Scientist: The target is a Geomonas chitobiase/beta-hexosaminidase C-terminal domain-containing protein, possibly just one domain: MRNLLTIAMVLITLSGCGGGGESTSYNEYWGPRTRAIPPGGTYTSPQNVTLEVYASGAGGPHPIYYTTDGSDPTTASTIFTQKIPITKDTTLKFFGTSIGPNDGIAKEKVNTEKYVILP

The starting antibody Fv, with heavy (HC) and light (LC) chains each numbered sequentially, is: VH: QVQLQQSGAELVKPGASVKLSCTPSGFTDTSYYIQWVKQRPEQGLEWIGRISMGSGYTKYDPKFQGKATITADTSSNTAYLQLSSLTSEDTAVYYCASASLFSSGYDLFEYWGQGTTVTVSS VL: DIEMTQSPSSLGVSVGEKVTMSCKSSQNLYFKLLGLNLLAWYQQKPGQSPKLLIYWASTRASGVPDRFTGTGSGTDFTLTISSVKAEDLAVYYCQQLLIYPYTFGAGTKLELK

In silico complex, binder last:
């Protein structure tokens, strides 16, 4: 069974694809799509990680919530407002949000990126 | 410190195309958006669209689809606005503006280029 | 699209006078997840690019003098200049940043008498 967010994205897509360009992403999920730059992996030095919205069905603000302790983030978690310093082995979890239908909030599924920082 | 350097003025004929450039400098962050804005004297300011410099993902005002194409070249850290099938309605000043992702993920128009004048003469 | 309506279209004032100008949106600009009204004000002096004055309805951008104050919420917003200086002669634009396309008001032109 598809979730309500998927149903809402289909309805919005039918009504004009969020005003995007020719390659506007349709996706089954209502929320934005976010990524970490650099992605998870093994690094020989500390990293400063940026979180980015790379696709969205809706315009406007896309607050990104994250944790660095391996717990699942919520809308009460830290909002991404500056690069995230990763100086040791870290599990970064994050998700973006947007305006949803009926004055609601749309969320993407939680992303997970694991960093290993070699000495 | 932060600057958005735009390409020089363009004088072009109806039906032609033009490609404008916007090169940011002085940012300490690698992920940000470049916005494009059109200004005609009688029409005020119109948002054309934006591009994510990190992903190349674009959004446009539907009124500019088919007219405007926004691209980026990450190797030169430059965003472009191409305008096609030019008419007198395209005579305007075109600005790029930058938004920092670090303001809670908003599209803020914090820094503006100097503008590029496009004149479409018949 | 969200329509942005500015008034008056032009305004004549004397140096030292208090000035207010209005910006109204066709839709509520309050984003409850962040508790912010997503409205910006810009100043554009003759021959210059727009300059960000106010964002989130009431937060002054860096380097903006405290004589500039943004107030309002929801659909009704005001820019106030507490004591106008000659350097404040410009057109002032509001812009909503809640949903695409990011629309601007038509502007209020501030002129000295």
């Amino acid at each position: 069974m598809r979730n309500l967010l998927t149903i809402a994205m289909v309805l919005i897509t039918l009504s004009g694809c969020g005003g995007g360009g020719e390659s506007t992403s349709y996706n089954e999920y209502w929320g934005p799509r976010t990524r970490a730059i650099p992605p998870g992996g093994t690094y020989t030095s500390p990293q400063n990680v940026t979180l980015e919205v790379y696709a969205s069905g809706a315009g406007g603000p896309h607050p990104i919530y994250y944790t660095t302790d391996g717990s699942d983030p919520t809308t009460a978690s830290t909002i991404f407002t500056q690069k995230i310093p990763i100086t040791k082995d870290t599990t970064l979890k994050f998700f973006g949000t947007s305006i949803g239908p009926n004055d609601g909030i749309a969320k993407e599924k939680v992303n997970t990126e694991k960093y290993v920082i070699l000495p | 410190q932060v600057q958005l350097q735009q390409s020089g003025a363009e004088l072009v004929k109806p039906g032609a195309s033009v490609k404008l450039s916007c090169t940011p400098s002085g940012f300490t962050d690698t992920s940000y958006y470049i916005q494009w804005v059109k200004q005609r004297p009688e029409q005020g300011l119109e948002w054309i669209g934006r591009i994510s410099m990190g992903s190349g993902y674009t959004k446009y005002d539907p009124k500019f689809q088919g007219k405007a194409t926004i691209t980026a070249d990450t190797s030169s850290n430059t965003a472009y606005l191409q305008l096609s099938s030019l008419t007198s309605e395209d005579t305007a000043v075109y600005y790029c503006a930058s938004a920092s992702l670090f303001s809670s993920g908003y599209d803020l128009f914090e820094y503006w280029g100097q503008g590029t004048t496009v004149t479409v003469s018949s | 699209d969200i329509e942005m309506t500015q008034s008056p279209s032009s305004l004549g004032v004397s140096v030292g006078e208090k000035v207010t100008m209005s910006c109204k949106s066709s839709q509520n600009l309050y984003f409850k997840l962040l508790g912010l009204n997503l409205l910006a004000w810009y100043q554009q002096k003759p021959g210059q690019s727009p300059k960000l004055l106010i964002y989130w309805a009431s937060t002054r951008a860096s380097g903006v003098p405290d004589r500039f104050t943004g107030t309002g919420s929801g659909t009704d917003f005001t820019l106030t200049i507490s004591s106008v200086k000659a350097e404040d002669l410009a057109v002032y634009y509001c812009q909503q940043l809640l949903i695409y396309p990011y629309t601007f008001g038509a502007g209020t032109k501030l002129e000295l008498k």

Where does it sit?

Colleague: HC meets the target's strand around Glu52 to Ser56, while LC covers the Ala58 to Pro63 loop and nearby Ile99. Every structure and binding effect here is a prediction, not a measurement.

Scientist: Imagine a mutant with HC tyrosine 33 to phenylalanine and HC aspartate 107 to serine. How does affinity compare?

Colleague: Predicted affinity is higher, making this the incumbent. The pose shifts: HC Phe33 gives up tyrosine's hydrogen bond to the target's Val53 backbone, while HC Ser107 gains one to the Gly60 backbone. Neither swap can take sole credit.

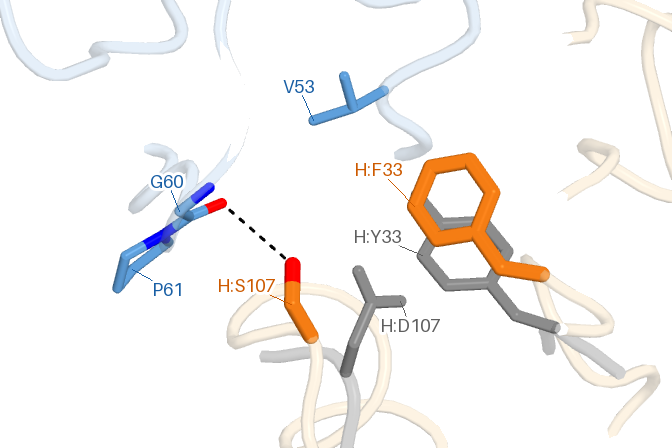
HC tyrosine 33 to phenylalanine and aspartate 107 to serine near target Val53, Gly60 and Pro61, with old side chains gray, new orange and target blue. Throughout, dashed lines are the polar contacts of just the one model drawn; only those that persist from model to model count as bonds in the text.

Scientist: What do HC serine 55 to alanine and LC tyrosine 100 to phenylalanine do?

Colleague: They leave predicted binding about unchanged, so the incumbent stays. Both shed hydroxyls but still rest against the target, HC Ala55 at Tyr54 and LC Phe100 at Ala58 and Gly59. Serine's hydrogen bond to Tyr54 goes, perhaps offset by HC Arg50 bonding to Ser56.

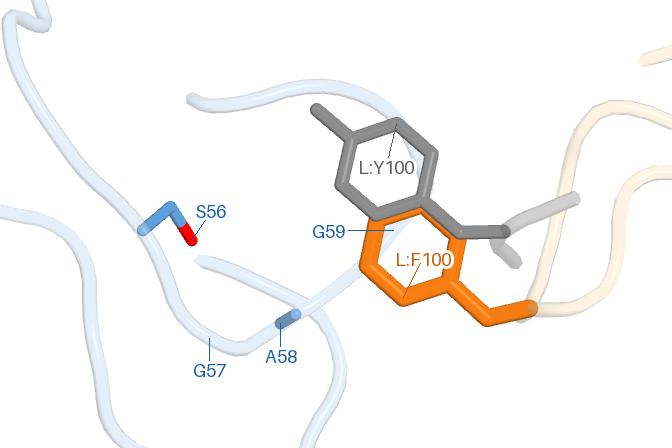
LC tyrosine 100 to phenylalanine beside target Ser56 to Gly59.

Scientist: Would HC serine 52 to aspartate with LC leucine 34 to aspartate hurt?

Colleague: Yes, it's predicted to hurt badly, with no reliable pose emerging. LC Leu34 lies against the target's Pro61 and Pro63, and HC Ser52 grazes Val53 and Tyr54. Either spot may resist a charge that needs water or a partner.

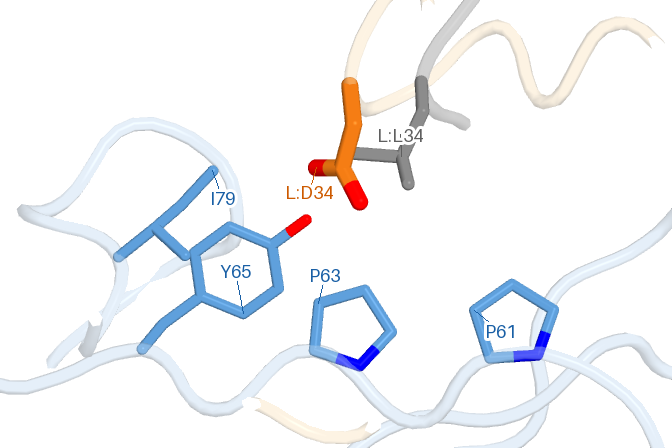
LC leucine 34 to aspartate near target Pro61 and Pro63.

Scientist: Would HC aspartate 29 to tyrosine bind weaker or stronger?

Colleague: Much weaker, the prediction says, and the placement becomes uncertain. The aspartate forms a salt bridge with the target's Lys83, which tyrosine cannot. A bulky ring might also disturb this first HC loop.

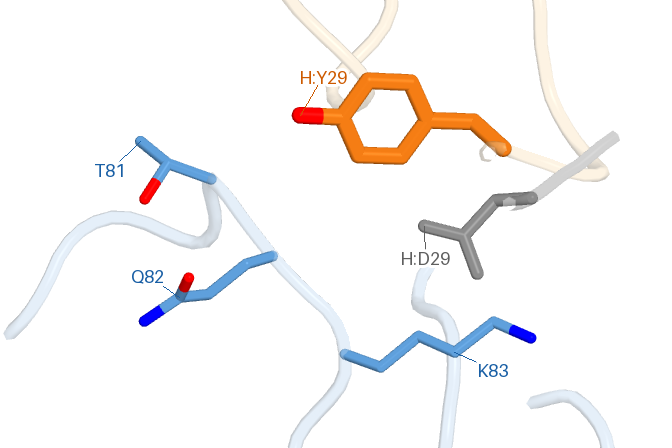
HC aspartate 29 to tyrosine near target Lys83.

Scientist: What's the likely effect of HC serine 52 to arginine, LC phenylalanine 31 to asparagine and LC tyrosine 100 to phenylalanine?

Colleague: A large predicted loss, without a trustworthy pose. LC Phe31 spans the target's Pro61, Pro63, Ser98 and Ile99, a mostly nonpolar patch that asparagine probably suits poorly. Arginine could also crowd HC 52, so blame stays unassigned.

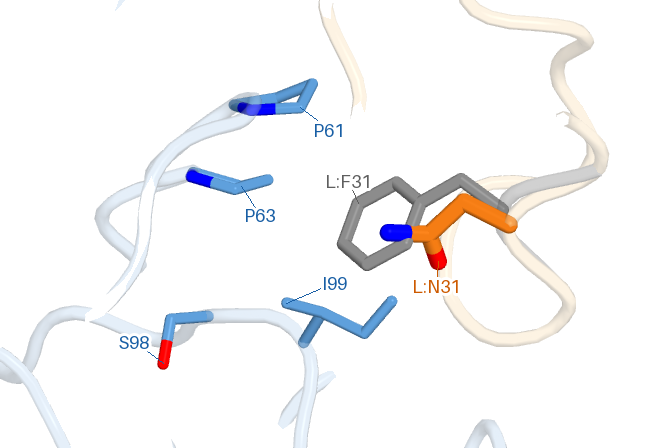
LC phenylalanine 31 to asparagine, laid onto the earlier pose, near target Pro61, Pro63 and Ile99.

Scientist: What happens with HC phenylalanine 33 to leucine, HC glycine 105 to arginine and LC phenylalanine 31 to valine?

Colleague: Predicted binding goes far down. The pose moves, and LC Val31 reaches only the target's Ile99. HC Leu33 loses a faint touch on Val53, and HC Arg105 loses glycine's backbone hydrogen bond with His62. Any of these could contribute.

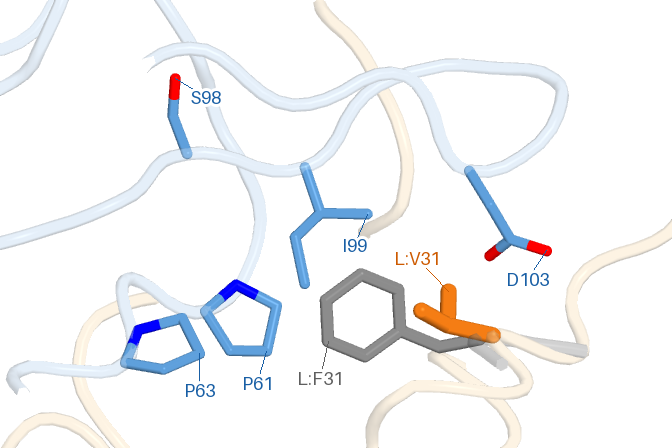
LC phenylalanine 31 to valine near target Pro61, Pro63 and Ile99.

Scientist: Suppose the only difference is LC leucine 38 to isoleucine. How does affinity compare?

Colleague: It's predicted higher, and this becomes the incumbent. Both residues contact the target's Pro61, but LC Phe31 now reaches Ile105 and LC Tyr100 makes a backbone hydrogen bond with Ala58, though HC Ser55 loses its bond to Tyr54. Branching nearer the backbone may settle neighboring loops.

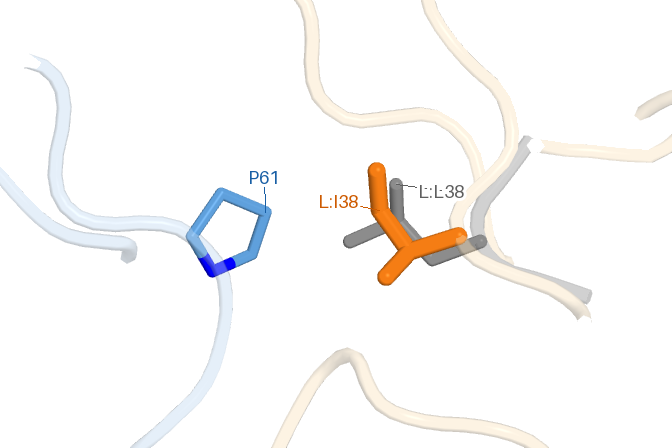
LC leucine 38 to isoleucine beside target Pro61.

Scientist: Explain what HC aspartate 29 to glutamate does.

Colleague: It leaves modelled binding about the same and isn't kept. The longer acid preserves the salt bridge to the target's Lys83.

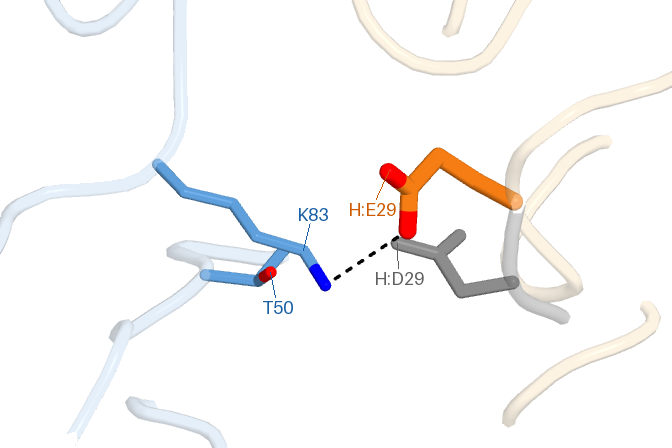
HC aspartate 29 to glutamate near target Thr50 and Lys83.

Scientist: Would three HC swaps hurt: threonine 28 to aspartate, tyrosine 57 to glutamate and serine 104 to glutamine?

Colleague: No, they're predicted to help, and all join the incumbent. HC Asp28 has no lasting contact, HC Glu57 keeps the target's Ala55 but loses Tyr54, and HC Gln104 brushes Pro61, Ile79 and Phe80. The gain may be indirect: HC Phe33 now meets Ser56, while HC Arg50 and Ser55 bond to the backbone of Ser56 and Tyr54, respectively. The hydrogen bonds from HC Gly105 and Ser107 disappear, as does the Lys83 salt bridge, so that bridge alone hardly explains tyrosine's effect at HC 29.

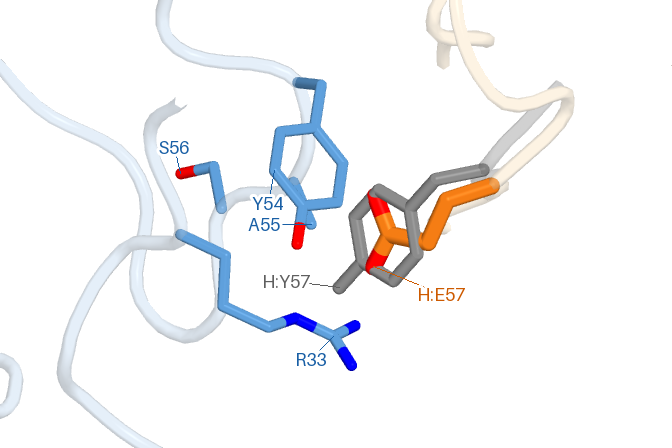
HC tyrosine 57 to glutamate near target Tyr54, Ala55 and Ser56, with the old binder laid onto the new pose.

Scientist: Is HC serine 55 to valine weaker or stronger?

Colleague: Probably neither; it's predicted roughly equal, so serine stays. Valine keeps contact with the target's Tyr54 without the hydrogen bond, suggesting the hydroxyl is dispensable.

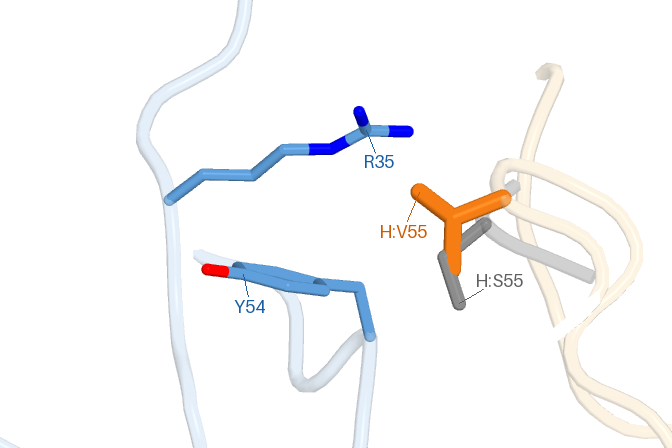
HC serine 55 to valine near target Arg35 and Tyr54, with the old binder laid onto the new pose.

Scientist: What's the likely effect of LC phenylalanine 31 to glycine?

Colleague: A large predicted loss. Glycine holds none of the ring's contacts with the target's Pro61, Pro63, Ser98 and Ile99, and the pose shifts. As a lone swap, it points to that ring as an anchor.

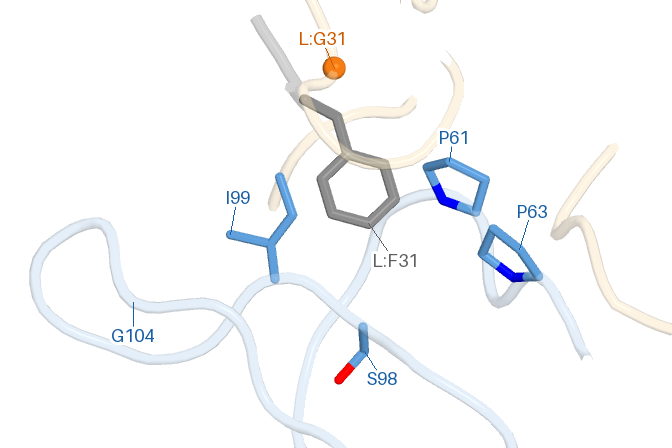
LC phenylalanine 31 to glycine near target Pro61, Pro63, Ser98 and Ile99.

Scientist: What happens with LC glutamine 27 to serine, phenylalanine 31 to leucine and leucine 33 to tyrosine?

Colleague: Predicted binding drops steeply. LC 27 makes no stable contact either way. In an altered pose, LC Leu31 keeps the target's Pro61 and Ile99 but misses Pro63 and Ser98, while LC Tyr33 leaves Thr97 and hydrogen bonds to Thr75 and Asp103. I suspect the missing ring, though it isn't isolated here.

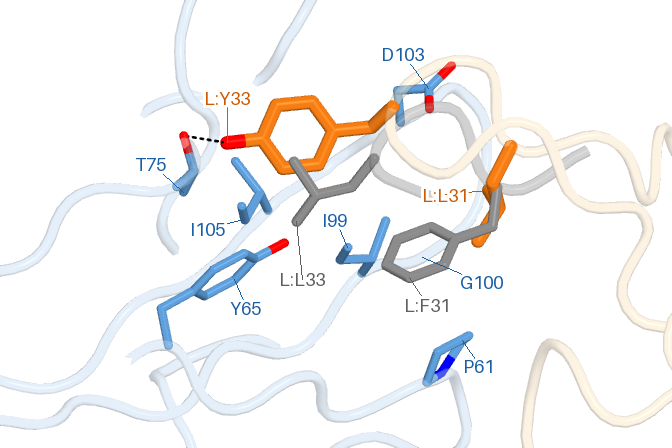
LC leucine 33 to tyrosine and phenylalanine 31 to leucine near target Pro61, Thr75 and Ile99, with the old binder laid onto the new pose.

Scientist: Imagine just LC leucine 97 to tyrosine. How does affinity compare?

Colleague: It's predicted comparable, and the incumbent holds. Either side chain only skims the target's Gly60 and Pro61, so extra bulk apparently buys little.

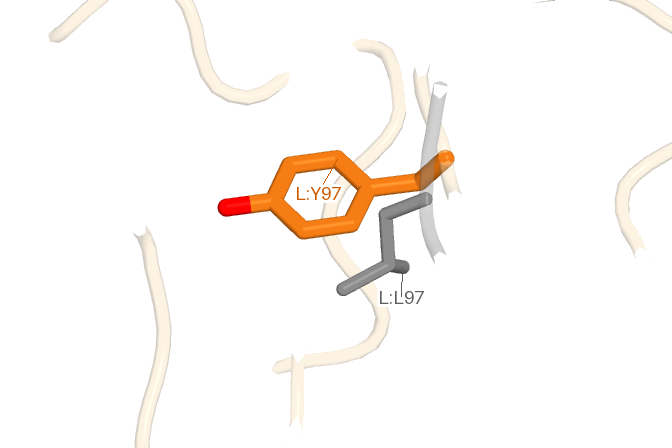
LC leucine 97 to tyrosine, with no target residue close enough to draw.

Scientist: What do HC phenylalanine 33 to tryptophan and LC leucine 33 to tyrosine do?

Colleague: They leave predicted binding roughly unchanged and aren't adopted. As the pose adjusts, HC Trp33 trades the target's Ser56 for contact and a backbone hydrogen bond at Val53. LC Tyr33 keeps Ile105 but exchanges Thr75 and Thr97 for Gly104. Gains and losses may cancel.

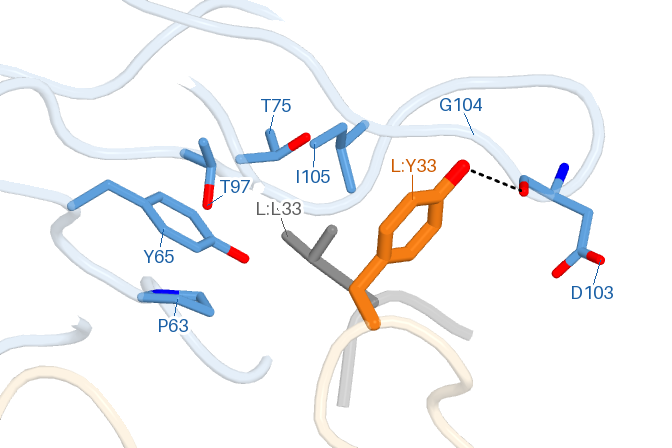
LC leucine 33 to tyrosine near target Thr75, Thr97, Gly104 and Ile105.

Scientist: Would HC serine 52 to alanine hurt?

Colleague: No, it's predicted to help, and takes over as incumbent. Both residues only graze the target's Tyr54, and LC Tyr100 gains contact with Ser56. The contacts explain little; perhaps shedding an unpaired hydroxyl helps.

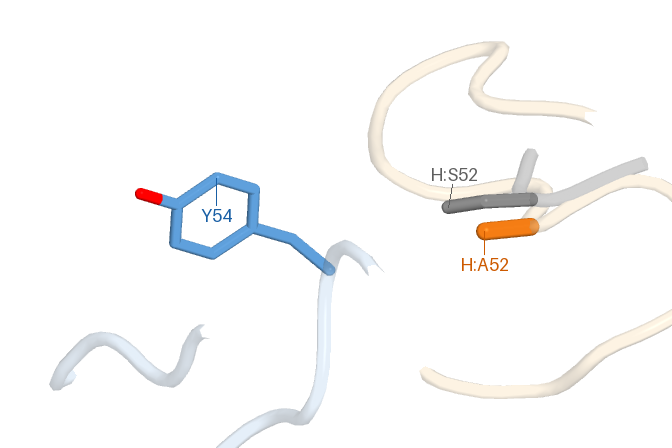
HC serine 52 to alanine beside target Tyr54.

Scientist: Which design is best overall?

Colleague: That last mutant, predicted to bind far better than the start, with a confidently modelled interface. It carries HC Asp28, Phe33, Ala52, Glu57, Gln104 and Ser107, plus LC Ile38: VH: QVQLQQSGAELVKPGASVKLSCTPSGFDDTSYFIQWVKQRPEQGLEWIGRIAMGSGETKYDPKFQGKATITADTSSNTAYLQLSSLTSEDTAVYYCASASLFSQGYSLFEYWGQGTTVTVSS VL: DIEMTQSPSSLGVSVGEKVTMSCKSSQNLYFKLLGLNILAWYQQKPGQSPKLLIYWASTRASGVPDRFTGTGSGTDFTLTISSVKAEDLAVYYCQQLLIYPYTFGAGTKLELK

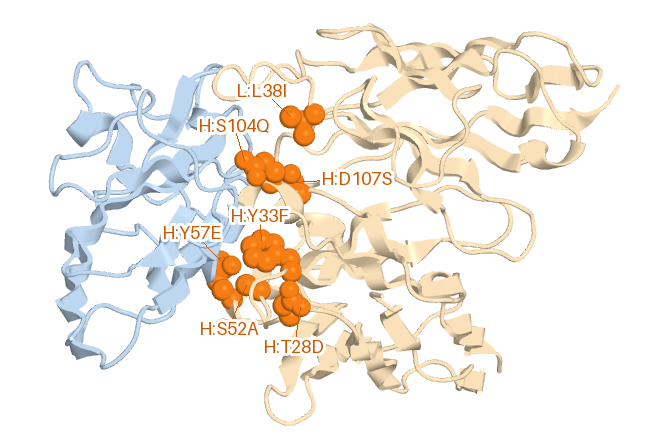
The final complex, target pale blue and binder pale orange, with side chains differing from the start as orange spheres.

Scientist: So what does this target want?

Colleague: The predictions favor nonpolar cover over its Pro61, Pro63 and Ile99: above all phenylalanine at LC 31, supported by leucine at LC 34 and isoleucine at LC 38. Along its Val53 to Gly60 stretch, they favor an aromatic at HC 33, alanine at HC 52, and hydrogen bonds to the target's backbone from HC Arg50 and Tyr106 and LC Tyr100 and Tyr102, though those bonds aren't tested individually. HC 55 and LC 97 look tolerant, and HC 29 accepts either acid. They argue against shrinking LC 31, against tyrosine at HC 29 and, less certainly because those swaps come in combinations, against charges at HC 52 or LC 34.